The target is the DNA binding domain of an excisionase family protein from Micrococcaceae.

Target sequence: MRWDGLSVDPKYLEALFAKYPERLTPQDLEEIFGLSRNTVYRWLQTGVIPAYQVEKTWLIARDQVKDWVWENRNTLRKGQTPEVNDEDQP

Starting minibinder sequence: SLAELKSLPPEQLLEIIVIMVNILADELRAELAKGNPKAKGVIDDMEAFVSSIKQKFANGDRALSDDIIAEIDRLLKEGDAILDAAQ

Folding the sequences together gives this model.
Amino acid sequence: MRWDGLSVDPKYLEALFAKYPERLTPQDLEEIFGLSRNTVYRWLQTGVIPAYQVEKTWLIARDQVKDWVWENRNTLRKGQTPEVNDEDQP
Amino acid sequence: SLAELKSLPPEQLLEIIVIMVNILADELRAELAKGNPKAKGVIDDMEAFVSSIKQKFANGDRALSDDIIAEIDRLLKEGDAILDAAQ
Repeated sequence: MRWDGLSVDPKYLEALFAKYPERLTPQDLEEIFGLSRNTVYRWLQTGVIPAYQVEKTWLIARDQVKDWVWENRNTLRKGQTPEVNDEDQP
Repeated sequence: SLAELKSLPPEQLLEIIVIMVNILADELRAELAKGNPKAKGVIDDMEAFVSSIKQKFANGDRALSDDIIAEIDRLLKEGDAILDAAQ
């Protein structure tokens, strides 16, 4: 049982996303993260969530979103890294 | 929804929620810097919430109570409302 140096465990991150198809809808993001529709669309529009827009349709790759959560697992410590900082993972 | 998040161990669930809260807080900090003082109270509450959760876990309290869930919902909704009004 540990809470110090918290980081998302890849196994539990996989389980969270495993029930969703490879292409997510914005509604899937609302459900996964407990976010409002307005927040999800704002984050898509501003590029906070990795996605690609073709005309009126958002192309959201499940595994890219999962990797994005993983990359943000260290936001509590603030600081930008050029890539995922795996060696800091507990 | 939080129902989907409850499939995780409480520590992992809260880590993901803290990630989401911190991203929203960063947006609110940008609004505060633009001179929108309504963001400050919600930012302070988000920081207090994260600190309180870490302290509960440090004390061995890993329960995800209705009070914790309600506070998460409140913070996310209030932050979202401020940011939507600013658009």

Nothing here is measured; every structure and outcome is a computed prediction.

## Mutant 1

If the binder takes I to R at position 17, would you predict stronger or weaker binding? Much stronger. In the binder's second helix, I17 has no steady contact, whereas R17 hydrogen bonds to the backbone of target E31, I32 and F33 and rests against F33 and G34. The pose also shifts. Arginine's reach and hydrogen bond donors probably suit this exposed backbone. The mutant becomes the running best.

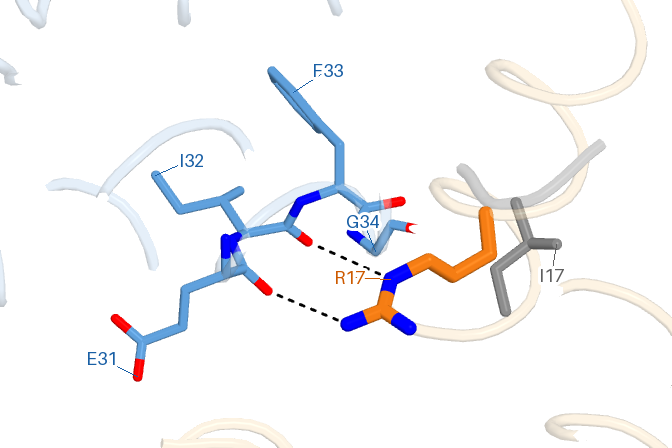
I to R at position 17 beside target E31, I32, F33 and G34, with the old side chain gray, the new one orange and target residues blue. Only one of the repeated predictions is pictured each time, with dashes for its possible hydrogen bonds; the text goes by what most predictions agree on, which may be fewer bonds.

## Mutant 2

How should E to K at position 47 with F to I at position 57 rank against the running best in predicted binding? Below it. In the third helix, binder E47 touches target M1 and binder F57 touches target L6. Neither replacement holds a steady contact, and the pose shifts. Either loss could be responsible.

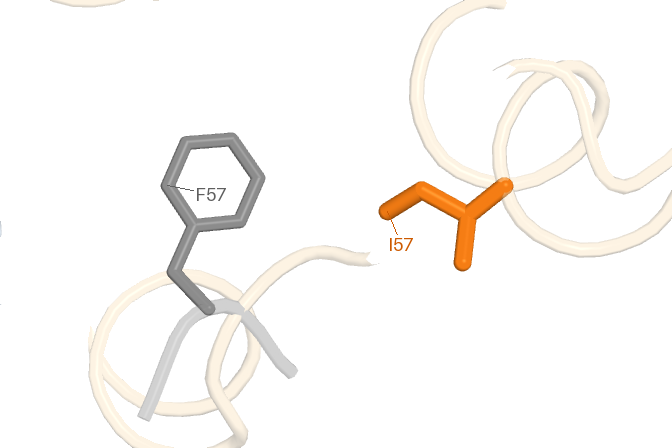
F to I at position 57, with the old binder laid onto the new pose and no target residue near enough to draw.

## Mutant 3

How do L to D at position 8, Q to W at position 12 and I to Y at position 19 affect the computed favourability of binding? It falls sharply. Binder D8 abandons the loop's contacts with target Y12, A15, L16 and K19. Binder W12 finds hydrophobic neighbours but lacks glutamine's hydrogen bonds to the backbone of target S7 and D9. A new bond from binder Y19 to target N72 apparently cannot compensate.

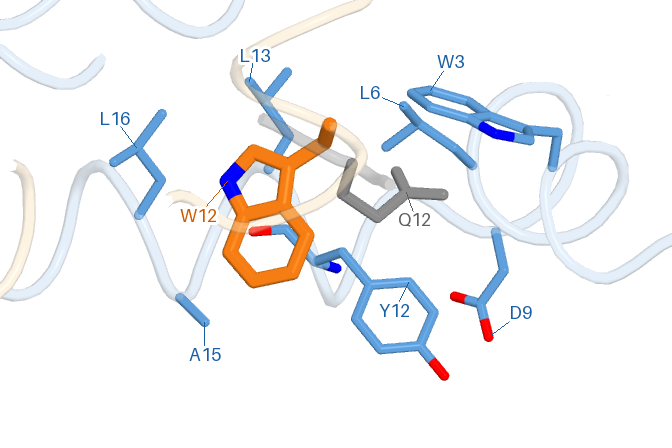
Q to W at position 12, with target residues including D9, Y12, L13 and L16.

## Mutant 4

With R to H at position 17 and M to W at position 20, would you expect a stronger or weaker binder? Weaker. Binder H17 only grazes target F33, without arginine's backbone bonds. Binder W20 keeps methionine's neighbours, target F33, L35, W43 and W68, adding V69 and a bond to the F33 backbone. Losing arginine is a plausible cause, though tryptophan's bulk may also matter.

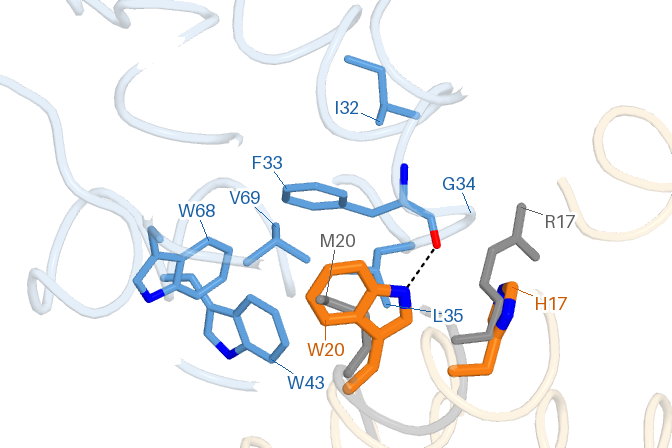
M to W at position 20 and R to H at position 17, with target residues including F33, L35, W43 and W68.

## Mutant 5

Where does a mutant with P to S at position 9, R to I at position 17 and F to L at position 57 rank in predicted binding? Far below the running best. It replaces the binder side chains that meet target Y12, the E31 to G34 stretch and L6, respectively. The mutant cannot be placed reliably on the target, so its contacts are unknown, but undoing the first mutant's substitution probably contributes.

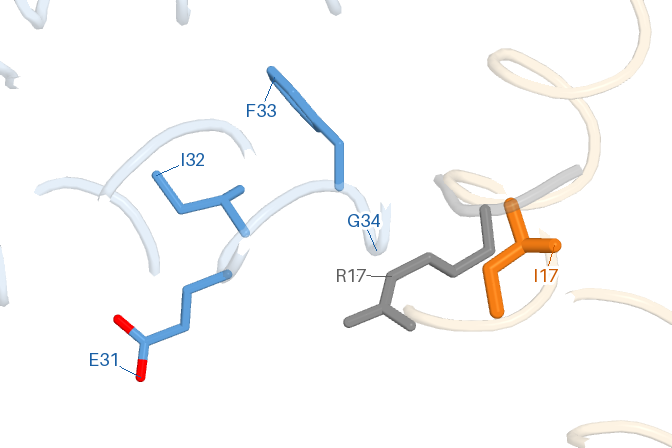
R to I at position 17, laid onto the earlier design's pose beside target E31, I32, F33 and G34.

## Mutant 6

What happens to the computed favourability of binding with S to D at position 51 and L to H at position 76? It stays about the same, and neither is kept. Binder D51 gives up a marginal contact with target M1. Binder H76 only brushes target L35 and T39, where leucine sits against L35. These contacts seem to carry little weight.

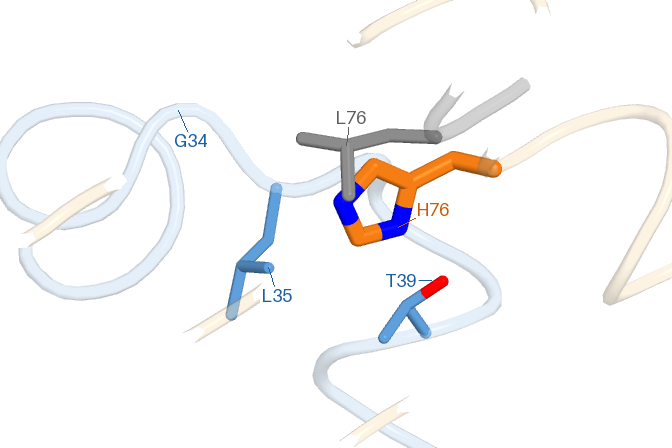
L to H at position 76, near target G34, L35 and T39.

## Mutant 7

Would M to I at position 20 make predicted binding stronger or weaker? Weaker. Both side chains meet target F33, L35, W43 and W68, so their partners alone do not explain it. The pose shifts, however, and binder P9 leaves target Y12. Flexible, unbranched methionine may fit this aromatic pocket better than isoleucine.

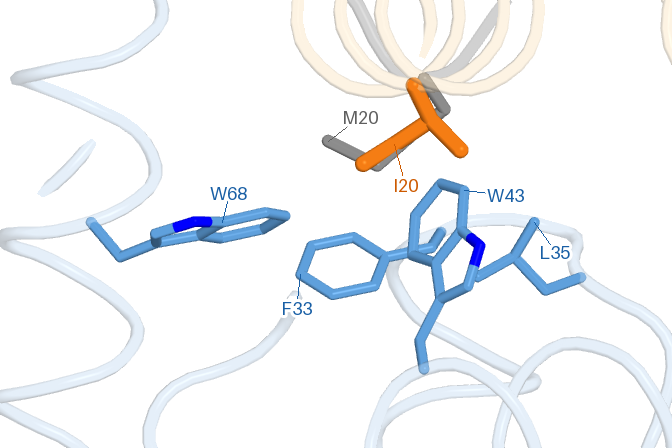
M to I at position 20, among target F33, L35, W43 and W68.

## Mutant 8

How should L to E at position 8 with I to F at position 16 rank in modelled binding? Far below the running best. Binder E8 forms a salt bridge with target K19 but loses A15 and L16. Binder F16 trades target V8 and Y12 for L13, L16, I32 and V69. Charge beside a hydrophobic patch, a bulky ring within it, or both may be the trouble.

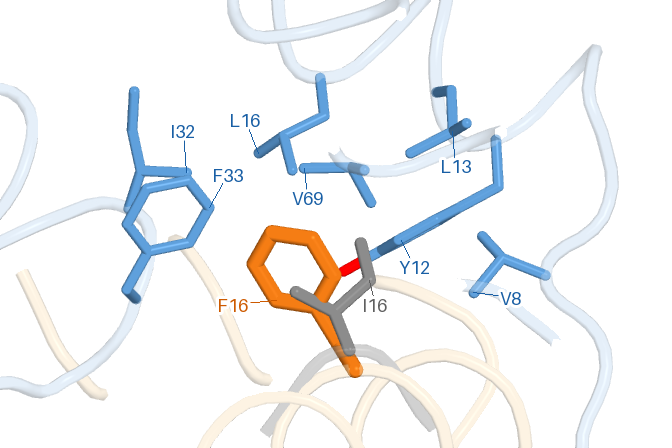
I to F at position 16, with target V8, Y12, L13, L16, I32, F33 and V69.

## Mutant 9

How do E to H at position 4 and L to M at position 24 affect the predicted favourability of binding? It goes up. In the binder's first helix, E4 scarcely reaches target K19, while H4 lies against L16, K19 and Y20 and hydrogen bonds to the L16 backbone. Binder M24 meets target T39 where leucine meets W43. Histidine's closer fit is a tempting explanation, but neither substitution is tested alone. Both enter the running best.

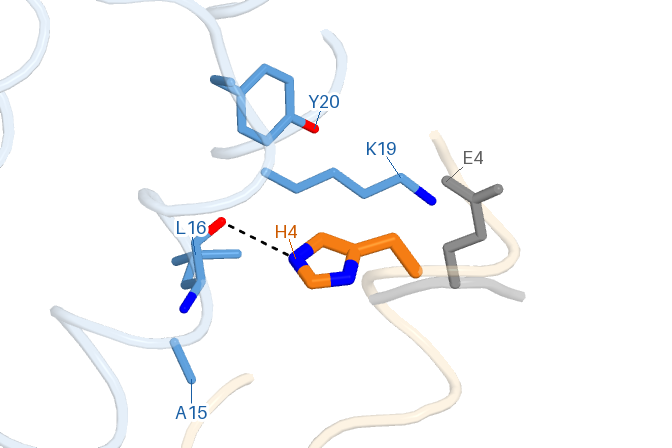
E to H at position 4, beside target A15, L16, K19 and Y20.

## Mutant 10

Given E to P at position 27 and I to L at position 53, would you predict a stronger or weaker binder? Much weaker. Binder E27 forms a salt bridge with target R42 and a hydrogen bond with W43; proline makes neither and may distort the second helix. Although binder L53 reaches target W3, the pose shifts and binder H4 loses target L16 and K19.

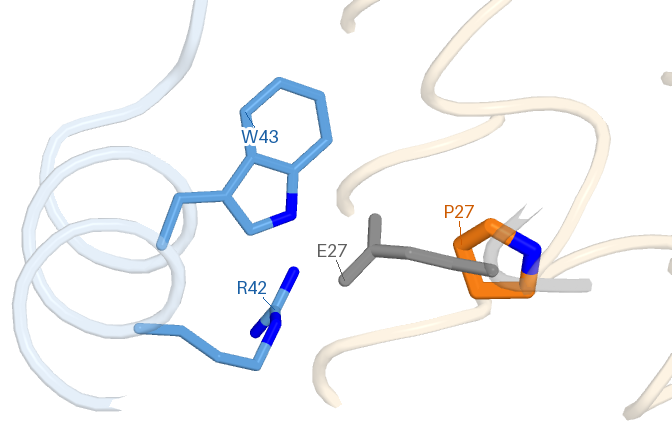
E to P at position 27, near target R42 and W43.

## Mutant 11

Where would E to N at position 15 with E to Y at position 27 rank in predicted binding? Far below the running best. Binder N15 keeps target L6 and S7 but loses V8, including a backbone hydrogen bond. Binder Y27 lies against target W43, T46 and V48 without glutamate's bonds to R42 and W43. Lost polar contacts or tyrosine's size could be responsible.

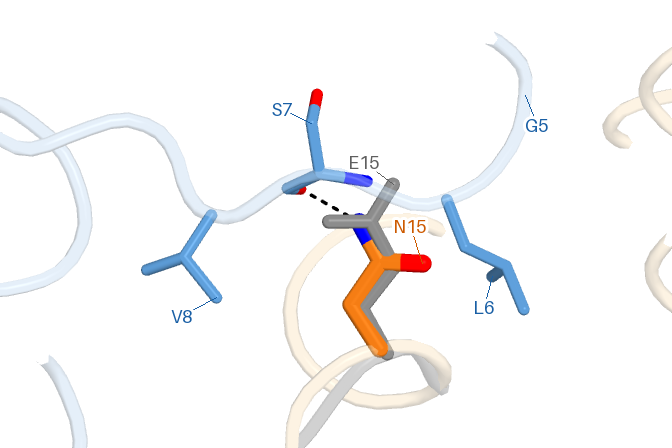
E to N at position 15, beside target G5, L6, S7 and V8.

## Mutant 12

What does R to P at position 17 do to the computed favourability of binding? It lowers it. Binder R17 bonds to the backbone of target F33 and touches G34, while P17 has no steady partner. Binder H4 also loses target L16 and K19, suggesting that proline in this helix disturbs more than its own site.

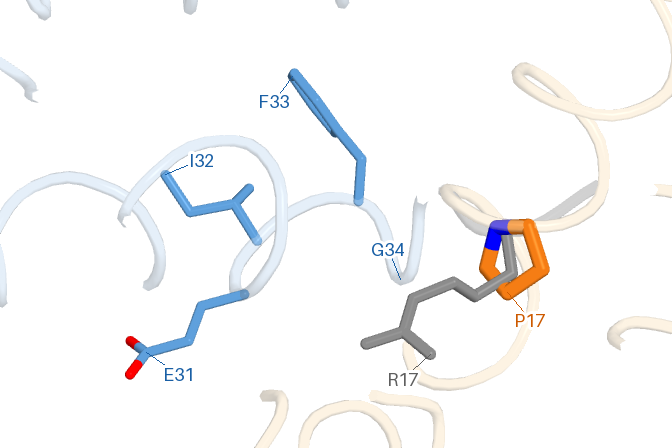
R to P at position 17, with target E31, I32, F33 and G34.

## Mutant 13

Would you expect stronger or weaker binding from E to I at position 15? Neither; it is comparable, and the running best stands. Binder I15 still rests against target L6 and S7 but lacks glutamate's bonds to the S7 and V8 backbone. Those bonds appear dispensable, or hydrophobic contact offsets their loss.

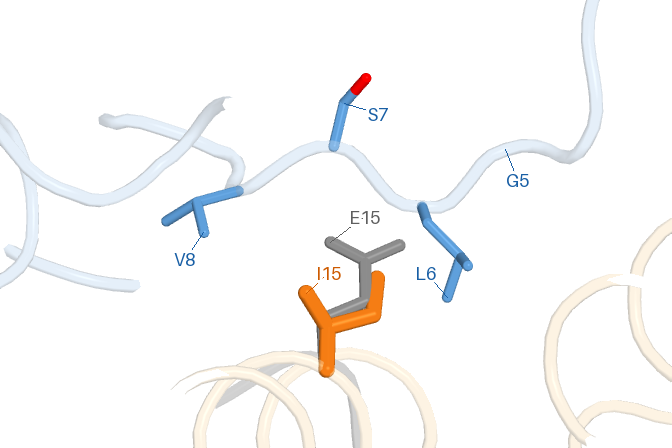
E to I at position 15, beside target G5, L6, S7 and V8.

## Mutant 14

How should L to M at position 8 rank in predicted binding? Level with the running best, which stays. Both side chains contact target Y12 and L16, so either hydrophobic residue seems to serve. Binder R17 loses its hold on target F33 and G34 at no evident cost, which the contacts leave unexplained.

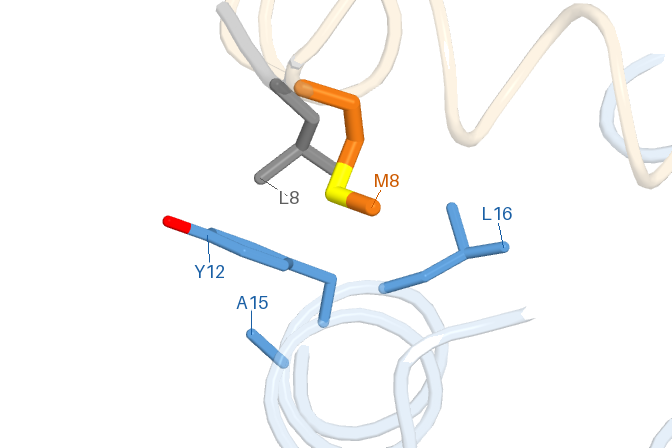
L to M at position 8, near target Y12, A15 and L16.

## Mutant 15

How do E to I at position 15, D to N at position 26 and I to Y at position 72 affect the computed favourability of binding? It rises, and all three enter the running best. In the fourth helix, binder I72 has no steady contact, but Y72 bonds to the backbone of target F33 and touches G34, contacts that binder R17 gives up. Binder I15, V18 and I19 gain target L76, while binder position 26 merely swaps a glancing contact with target K78 for one with Q80.

Since I15 alone changes little, the gain seems to need at least one of the other substitutions. Tyrosine, with its reach and hydroxyl group, is the likelier contributor, though it is not tested alone.

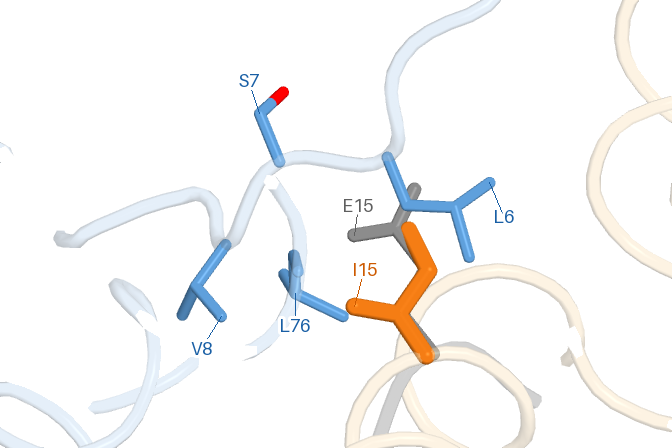
E to I at position 15, with target L6, S7, V8 and L76.

## Mutant 16

With I to P at position 53 and D to N at position 80, is predicted binding stronger or weaker? Weaker. Binder N80 hydrogen bonds to target T39 and R42 but lacks aspartate's salt bridge to R42 and bond to S36. Binder P53 loses only a faint contact with target L6, yet may bend the third helix. Either effect could explain the decline.

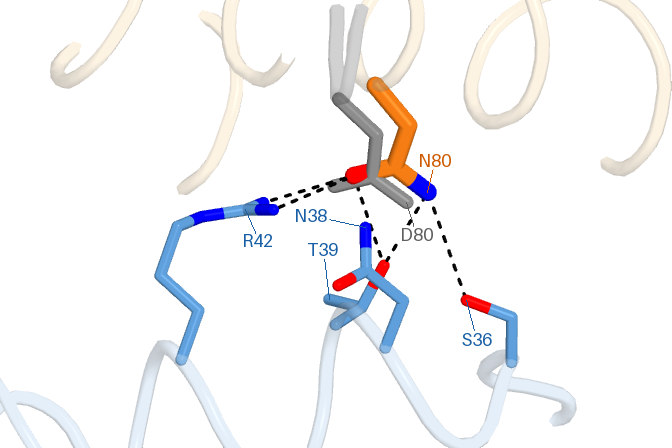
D to N at position 80, with target S36, N38, T39 and R42.

## Mutant 17

Where does E to I at position 27 rank in modelled binding? Level with the running best, and it is not kept. Binder I27 replaces the bonds to target R42 and W43 with hydrophobic contact to W43 and V48. The salt bridge thus seems replaceable, so the large declines in mutants 10 and 11 may owe more to the shapes of proline and tyrosine, or to their companion substitutions.

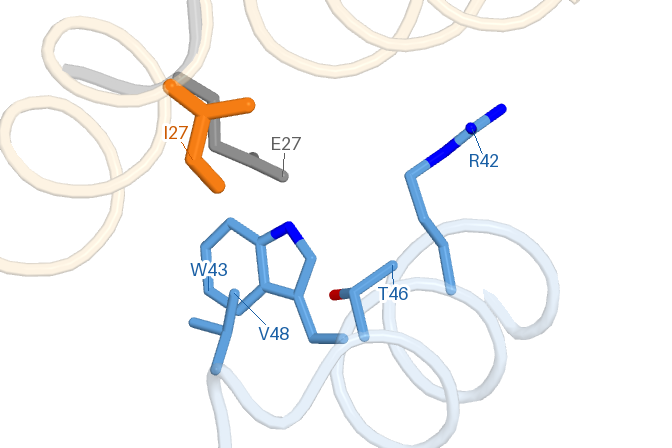
E to I at position 27, with target R42, W43, T46 and V48.

## Mutant 18

How does the predicted favourability of binding respond to R to K at position 29, L to D at position 83 and D to Q at position 84? It goes down. Binder D83 adds a salt bridge to target R42, but binder Q84 loses one, along with a hydrogen bond to target N38. Binder K29 drops a faint contact with target Q80, and binder M20 loses target W43. The relocated charge may be a poor replacement, though no single cause is isolated.

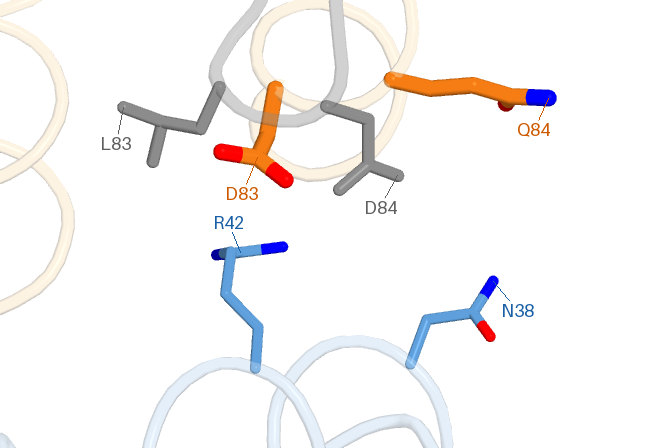
L to D at position 83 and D to Q at position 84, beside target N38 and R42.

## What the target wants

The overall best is mutant 15, predicted to bind far better than the start, with a confidently modelled interface. It carries forward H4, I15, R17, M24, N26 and Y72.

Final sequence: SLAHLKSLPPEQLLIIRVIMVNIMANELRAELAKGNPKAKGVIDDMEAFVSSIKQKFANGDRALSDDIIAEYDRLLKEGDAILDAAQ

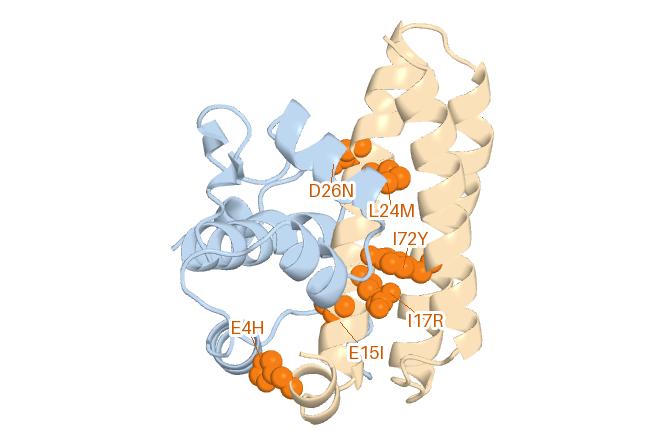
The final complex, with the target pale blue, the binder pale orange and side chains that differ from the start as orange spheres.

The predictions favor a hydrophobic face on the binder's second helix, where I16, I19, M20, I23 and M24 cover the surface around target F33, W43, W68 and N72. Methionine is preferred to isoleucine at position 20. They also favor a long hydrogen bond donor reaching the backbone around target F33: binder R17 gives the clearest single gain, and Y72 holds that contact in the final design.

Around this core, the favored designs place binder H4 and a leucine or methionine at position 8 against the target helix bearing Y12 and L16, with binder Q12 bonding to the backbone of target S7 and D9. They keep the binder's acidic D80 and D84 beside target R42. Binder positions 15 and 27 accept either glutamate or isoleucine.

The predictions disfavor proline within the binder's helices. Less certainly, because the substitutions come in groups, they disfavor negative charge at position 8, large aromatic side chains at 12, 16, 19, 20 and 27, smaller replacements for F57, and neutral amides at 80 and 84.